Client: I'm looking at a nanobody set against an unannotated protein from a freshwater metagenome, possibly one domain of something larger. Which surface does the binder cover?

Consultant: Mostly a greasy, helical one. The target's V14, L22, A26 and L29 offer hydrophobic side chains, and its strand residues V4 and L6 extend that patch. Polar and charged groups sit around it, notably the target's Q11, Q33 and K30. Everything we discuss, structures and outcomes alike, is computed by a structure prediction model; no experiment has checked it.

Client: Here are the two chains, each numbered sequentially from its first residue, not by an antibody scheme.

Target sequence: MATVRLRRGAQEDVAKADGSQLSAIANGLKKLQVSPDLRGEALGDNLAGYRKLVLGCRKLRIVYKYDPLEDLVIVIAIGRRRDEEVYKLALSRISDDSADSLGDI

Starting nanobody: DVQLQASGGGSVQAGGSLRLSCVASQNLSTDTIMGWYRQVPGSQRERVALIFNGYTFYAGSVEGRFTISRDNAKNSIYLQMNNLKPEDSAVYYCRAEGKNGYWGQGTQVTVSS

Client: How does this starting design hold on?

Consultant: In CDR1, D31 forms a salt bridge with the target's K30, and I33 packs on the target's L22. In CDR2, L50 also packs on L22, F52 on A26 and L29, Y55 on V4 with an H-bond to Q33, and F57 on L6, Q11 and V14, all target residues. From the framework, the R47 side chain H-bonds to the target's backbone at V14, A15 and A17. This is our first working design.

Client: Start with CDR1. What does I33W do?

Consultant: It is predicted to be deleterious. I33 rests against the target's L22, but with W33 the model settles on no reliable placement, so there are no new contacts to read. Tryptophan is much bulkier than isoleucine, and perhaps this setting has no room for it. I33 stays.

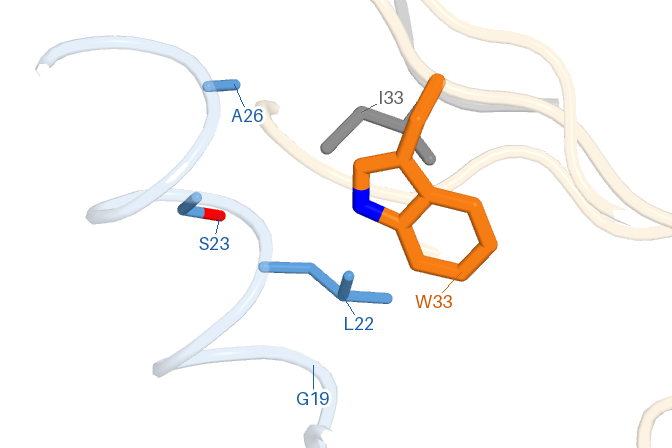
Close-up of I33W, with the old side chain gray, the new one orange and the target's G19, L22, S23 and A26 blue. In every panel, a dashed line is a polar contact in that particular model; the text goes by what most predictions agree on, which may be fewer bonds.

Client: In CDR2, what about Y55K?

Consultant: Predicted binding is reduced. Y55 packs on the target's V4 and H-bonds to its Q33; the K55 mutant has no dependable predicted pose. A likely reason is that lysine brings a charge but no aromatic ring to set against V4. The working design keeps Y55.

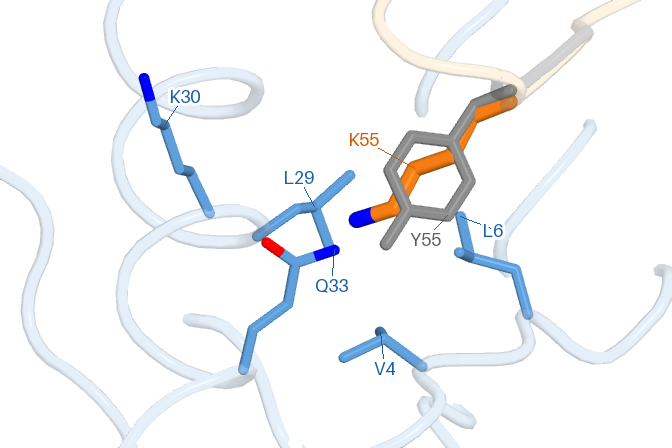
Close-up of Y55K, laid onto the earlier design's pose, with the target's V4, L6, L29, K30 and Q33.

Client: And a double mutant in the same loop, L50F+Y55V?

Consultant: This pair is predicted to be deleterious, and the model cannot place it with confidence. Before the change, L50 packs on the target's L22, while Y55 reaches V4 and Q33. Valine cannot make a side-chain H-bond to Q33, which may contribute, but the two mutations come together and neither can be blamed alone. Both are dropped.

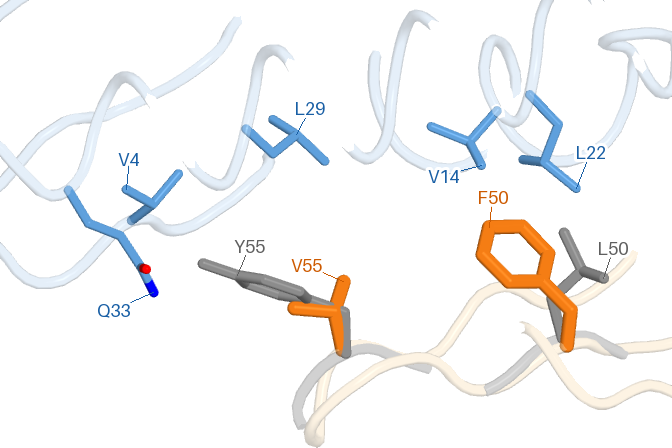
Close-up of L50F+Y55V, laid onto the earlier design's pose, with the target's V4, V14, L22, L29 and Q33.

Client: Back to CDR1, with a charge this time: I33E.

Consultant: Predicted binding is reduced here too. I33 makes a hydrophobic contact with the target's L22, and E33 leaves the model without a trustworthy pose. The probable problem is a negative charge placed where a greasy side chain meets leucine. I33 remains in the working design.

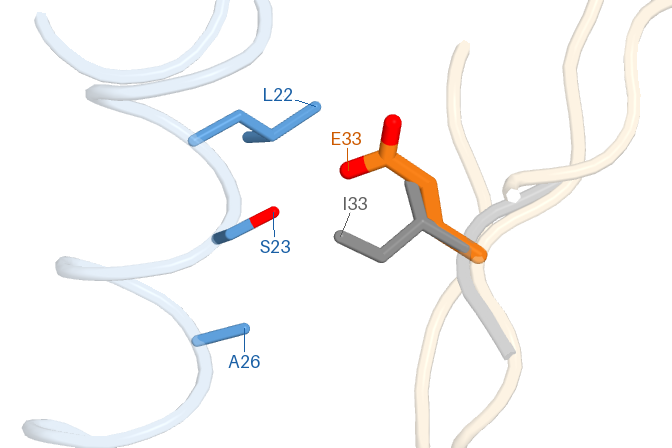
Close-up of I33E, laid onto the earlier design's pose, with the target's L22, S23 and A26.

Client: N53 is a polar residue in CDR2. What happens with N53L?

Consultant: It is predicted to be beneficial. N53 makes only a marginal contact with the target's K30, whereas L53 packs against it properly. Leucine's larger hydrophobic side chain can plausibly pair with the aliphatic stretch of the lysine. L53 is carried forward, so the working design now contains N53L.

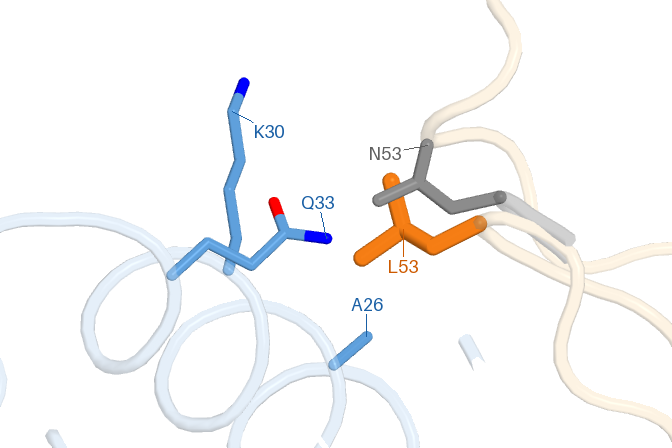
Close-up of N53L with the target's A26, K30 and Q33.

Client: With L53 in place, what about I33L?

Consultant: The mutant is predicted to be deleterious. In this working design I33 packs on the target's L22 and A26, yet L33 yields no pose the model trusts. Leucine is just as hydrophobic and about the same size, so greasiness alone does not account for the result; the shape of the side chain may matter. I33 stays.

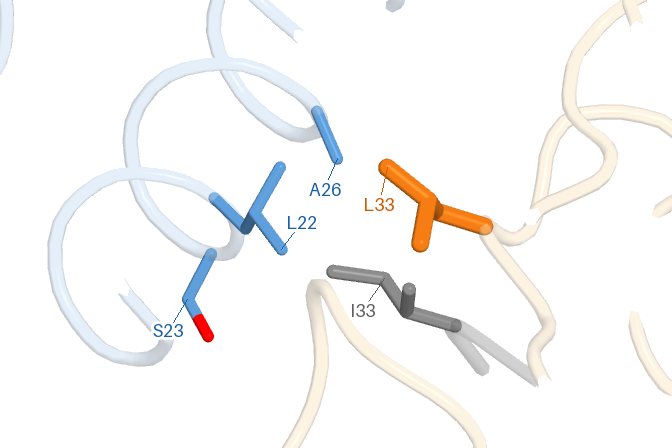
Close-up of I33L with the target's L22, S23 and A26.

Client: Then I33W again, now alongside L53?

Consultant: Predicted binding is reduced, though this time there is a pose to examine. W33 packs on the target's L22 and H-bonds to its S23, but contact with A26 goes. The binder also shifts, and framework E63 loses its salt bridge with the target's R8. The bulk of tryptophan may be what forces the shift, at a cost elsewhere. I33 is retained.

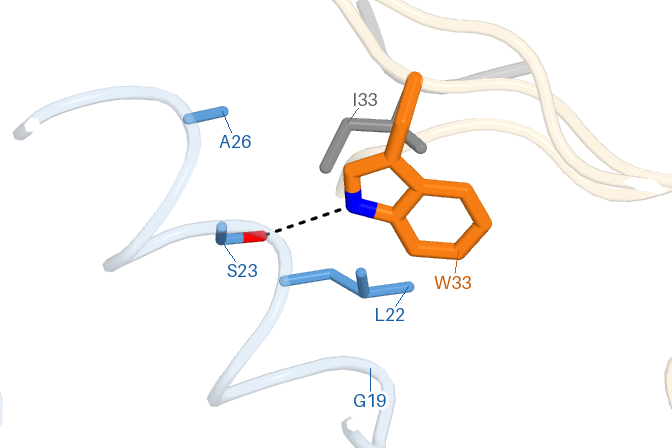
Close-up of I33W, tried alongside L53, with the target's G19, L22, S23 and A26.

Client: Does L53 need its side chain? Consider L53G.

Consultant: Removing it is predicted to be deleterious. L53 packs on the target's K30; G53 holds no lasting contact with the target, as expected of a residue with no side chain to offer. The salt bridge between E63 and the target's R8 disappears as well. L53 is kept.

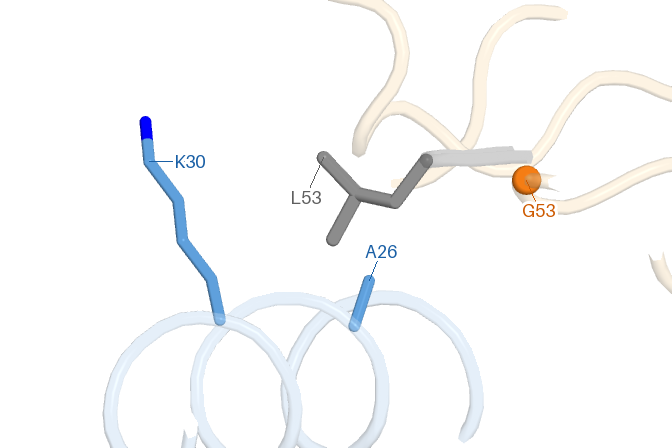
Close-up of L53G with the target's A26 and K30.

Client: Next to D31 in CDR1 sits T32. What about T32D?

Consultant: Predicted binding is improved, although the contacts do not really say why. Neither T32 nor D32 has a steady partner on the target. The one recorded gain is elsewhere, where E97 in CDR3 now packs on the target's L22. D32 joins L53 in the working design.

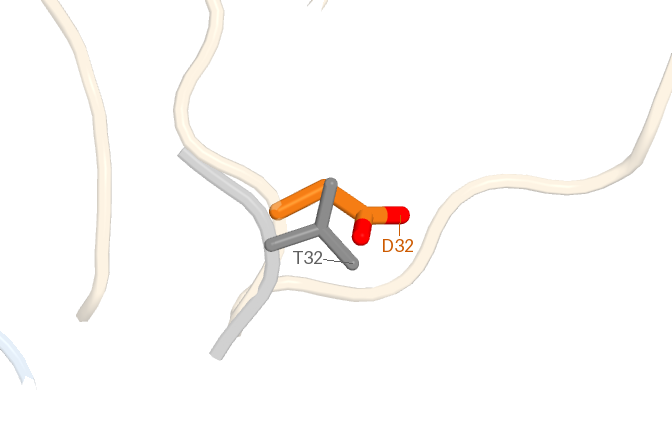
Close-up of T32D, where no target residue is close enough to be drawn.

Client: Now the far end of CDR2: F57V.

Consultant: This one is predicted to be strongly deleterious. F57 packs on the target's L6, Q11 and V14, while the smaller V57 reaches only A15. The binder shifts: I33 gains A26 and Y55 gains Q11, but F52 and L53 both lose A26, and the Y55 side chain loses its H-bond to the backbone of V4, all on the target. Lost aromatic bulk is a reasonable explanation in this setting. F57 stays.

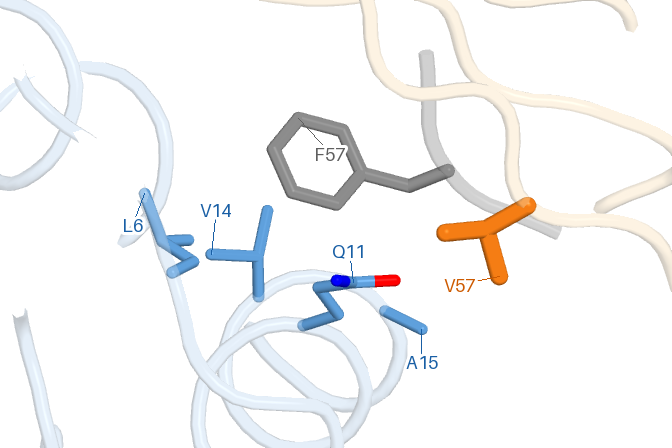
Close-up of F57V with the target's L6, Q11, V14 and A15.

Client: Another positive charge at Y55, then: Y55R?

Consultant: Predicted binding is reduced. Y55 now packs on the target's L6 and L29 and H-bonds through its side chain to the backbone of V4; R55 packs on G103 instead. F52 gains the target's L22 and I25, and L53 gains L29, but F57 loses L6 and E97 loses L22. Arginine has no aromatic ring to replace tyrosine's, which may be the deficit. Y55 remains.

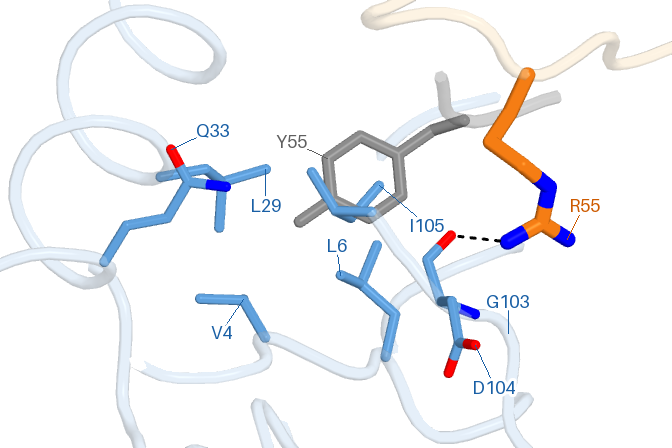
Close-up of Y55R with the target's V4, L6, L29, Q33, G103, D104 and I105.

Client: A gentle change next: L50I.

Consultant: Even so, it is predicted to be deleterious. I50 keeps the contact with the target's L22, so the direct contact does not explain the result. The losses are among its neighbors: F52 leaves the target's V14, L53 leaves A26 and Y55 leaves L29. The different shape of isoleucine may disturb the loop. L50 is kept.

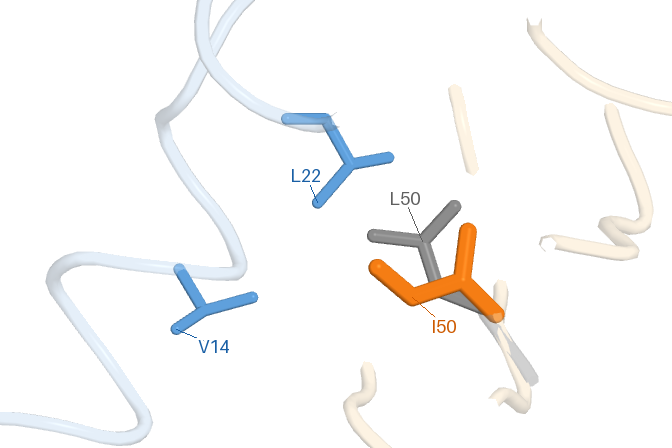
Close-up of L50I with the target's V14 and L22.

Client: Two positions together: Y55W+F57N.

Consultant: Predicted binding is strongly reduced. W55 packs on the target's L6, Q11 and V14 but drops L29 and the H-bond to the backbone of V4. N57 gives up F57's hydrophobic packing for a side-chain H-bond to the backbone of Q11 and a contact with A15. The pose shifts, and both F52 and L53 lose target contacts. Swapping a large aromatic for a small polar residue may hurt, but the pair cannot be separated. Neither is carried forward.

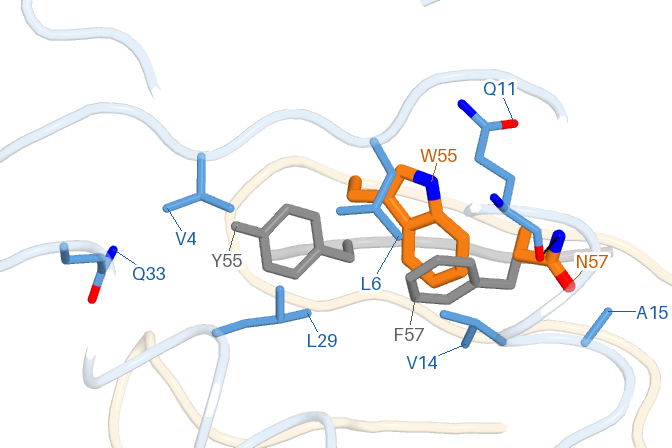
Close-up of Y55W+F57N with the target's V4, L6, Q11, V14, A15, L29 and Q33.

Client: What if position 53 carries a positive charge, as in L53R?

Consultant: The mutant is predicted to be strongly deleterious. L53 packs on the target's A26 and K30; R53 turns to an H-bond with the backbone of V4. As the pose shifts, D31 exchanges its salt bridge with the target's K30 for an H-bond to Q33, and I33 trades L22 for A26. Arginine and K30 are both positive, so repulsion is a plausible cause. L53 stays.

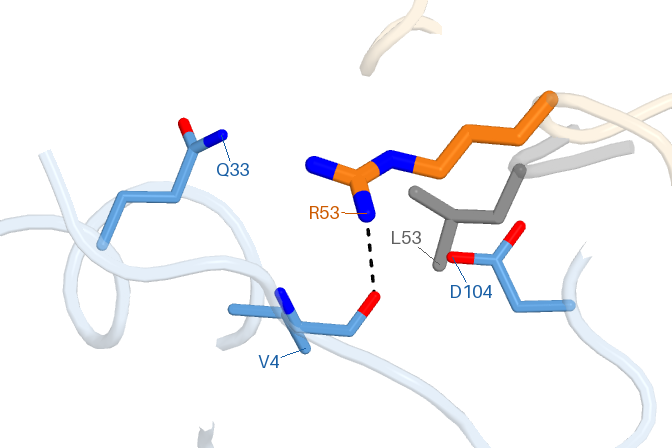
Close-up of L53R, with the old binder laid onto the new pose, and the target's V4, Q33 and D104.

Client: And L53K?

Consultant: Again, a large predicted loss of binding. K53 only grazes the target's V4 and Q33, having left A26 and K30. The pose shifts, F52 loses the target's V14, and Y55 loses its H-bond to the backbone of V4; R47 packing on L22 does not make up for it. Like charges facing K30 would fit this result as well. L53 is retained.

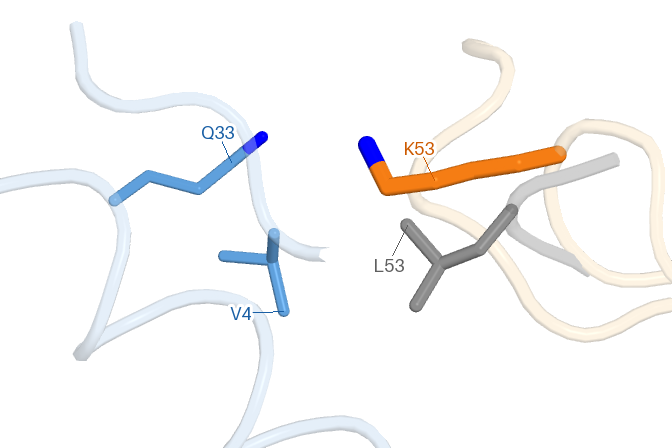
Close-up of L53K, with the old binder laid onto the new pose, and the target's V4 and Q33.

Client: What about a large, uncharged side chain there, L53W?

Consultant: It is predicted to be deleterious, though less severely than the charged versions. W53 finds hydrophobic company in the target's V4, L6 and L29, but abandons A26 and K30. The pose shifts, and D31 keeps only packing with K30 in place of its salt bridge. Tryptophan may simply be too big for leucine's place. The working design still has L53.

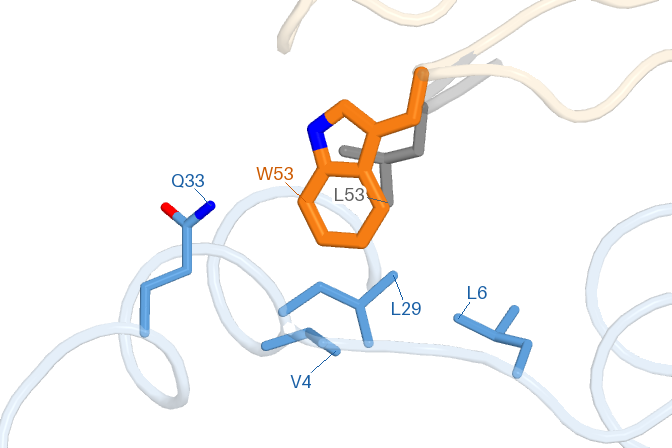
Close-up of L53W, with the old binder laid onto the new pose, and the target's V4, L6, L29 and Q33.

Client: Now combine two mutations already seen singly: I33W+F57V.

Consultant: Together they are predicted to be beneficial. W33 packs on the target's G19 and L22 and H-bonds to S23, while V57 moves to A15. In the shifted pose D32 takes over the salt bridge with K30 from D31 and packs on A26. Y55 gives up L29 and the backbone of V4. Perhaps the smaller V57 makes room for a pose that suits W33, but I33W has not been tried alone alongside D32, so the credit belongs to the pair. Both are carried forward.

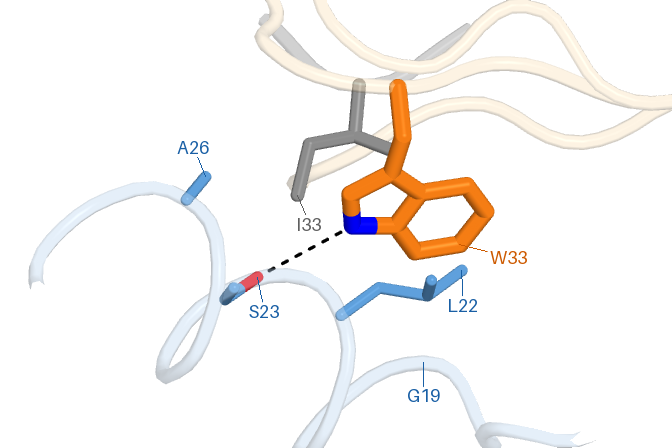
Close-up of I33W, from the I33W+F57V mutant, with the target's G19, L22, S23 and A26.

Client: On this new working design, what does L50T+V57D do?

Consultant: Predicted binding is strongly reduced, and the model finds no convincing pose. L50 packs on the target's L22 and V57 on its A15. Both replacements are more polar, which plausibly suits those hydrophobic neighbors poorly, but the pair does not show which does more harm. L50 and V57 stay.

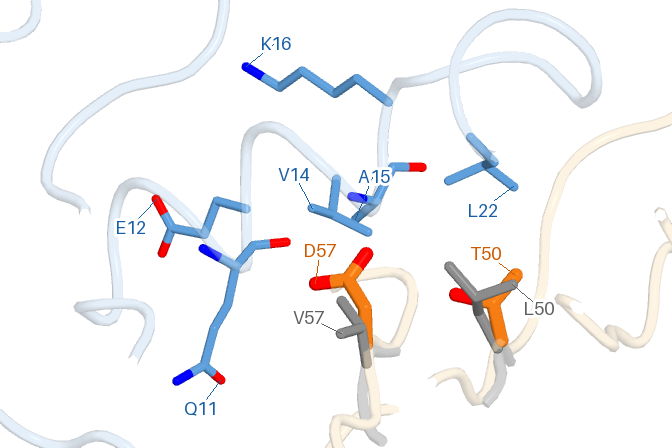
Close-up of L50T+V57D, laid onto the earlier design's pose, with the target's Q11, E12, V14, A15, K16 and L22.

Client: And reversing the charge at position 32, with D32R?

Consultant: That is predicted to be strongly deleterious. D32 forms a salt bridge with the target's K30 and packs on A26; R32 has no stable contact. D31 picks up the salt bridge, but L53 loses the target's I105 and Y55 loses its H-bond to the backbone of G103. Arginine would be expected to repel K30. D32 remains.

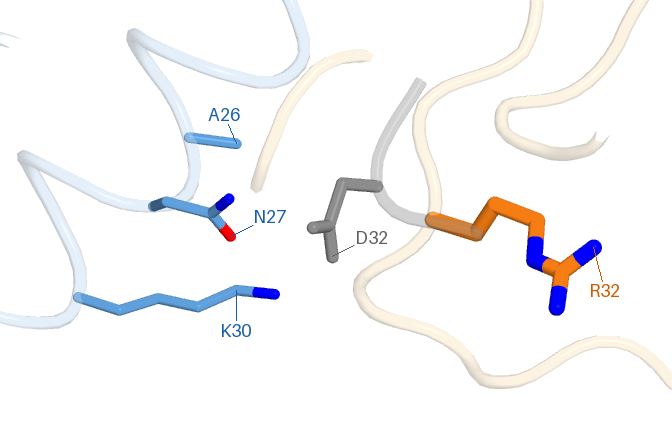
Close-up of D32R with the target's A26, N27 and K30.

Client: Where does that leave the working design?

Consultant: The I33W+F57V mutant, built on N53L and T32D, is the overall best, and its predicted binding is greatly improved over the start. The model is confident of its interface, but whether it really binds is unknown.

Final design: DVQLQASGGGSVQAGGSLRLSCVASQNLSTDDWMGWYRQVPGSQRERVALIFLGYTVYAGSVEGRFTISRDNAKNSIYLQMNNLKPEDSAVYYCRAEGKNGYWGQGTQVTVSS

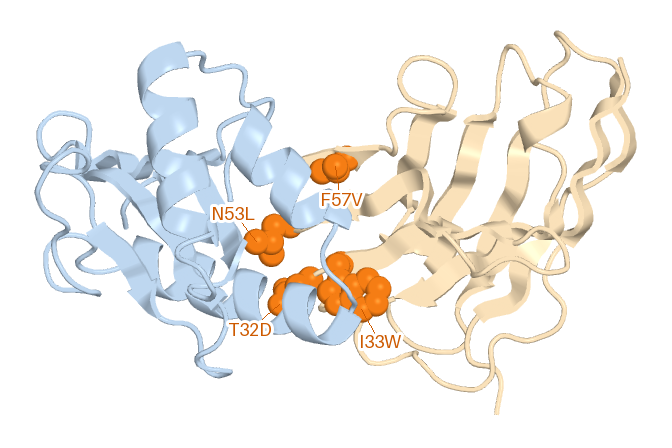
The whole final complex, target pale blue and binder pale orange, with the side chains that differ from the start as orange spheres.

Client: So what does this target want from a binder?

Consultant: The predictions favor a hydrophobic CDR2 on the greasy helical face, framed by a few polar contacts. Position 50 favors leucine against the target's L22; even isoleucine is predicted to be worse. Position 53 favors a mid-sized hydrophobic side chain: leucine is preferred to asparagine, glycine and tryptophan, and most strongly to lysine and arginine. Position 55 favors tyrosine, which in the final design packs on the target's L6 and I105 and H-bonds to S101. Lysine and arginine do worse there, while valine and tryptophan were tested only in pairs.

Client: And positions 32, 33 and 57?

Consultant: Position 32 favors a negative charge, which in the final pose meets the target's K30; a positive one is best avoided. Positions 33 and 57 depend on their surroundings. Tryptophan at 33 is favored only together with valine at 57, and each does worse than the original residue when tried singly in earlier designs. Glutamate at 33 is disfavored, and so are the pairs that put asparagine or aspartate at 57, though their partners may share the blame. F52 and R47 were never varied, so their contacts suggest a role without testing it. The broad lesson is to match grease with grease, keep positive charge away from K30, and judge a mutation in the pose it has to live in.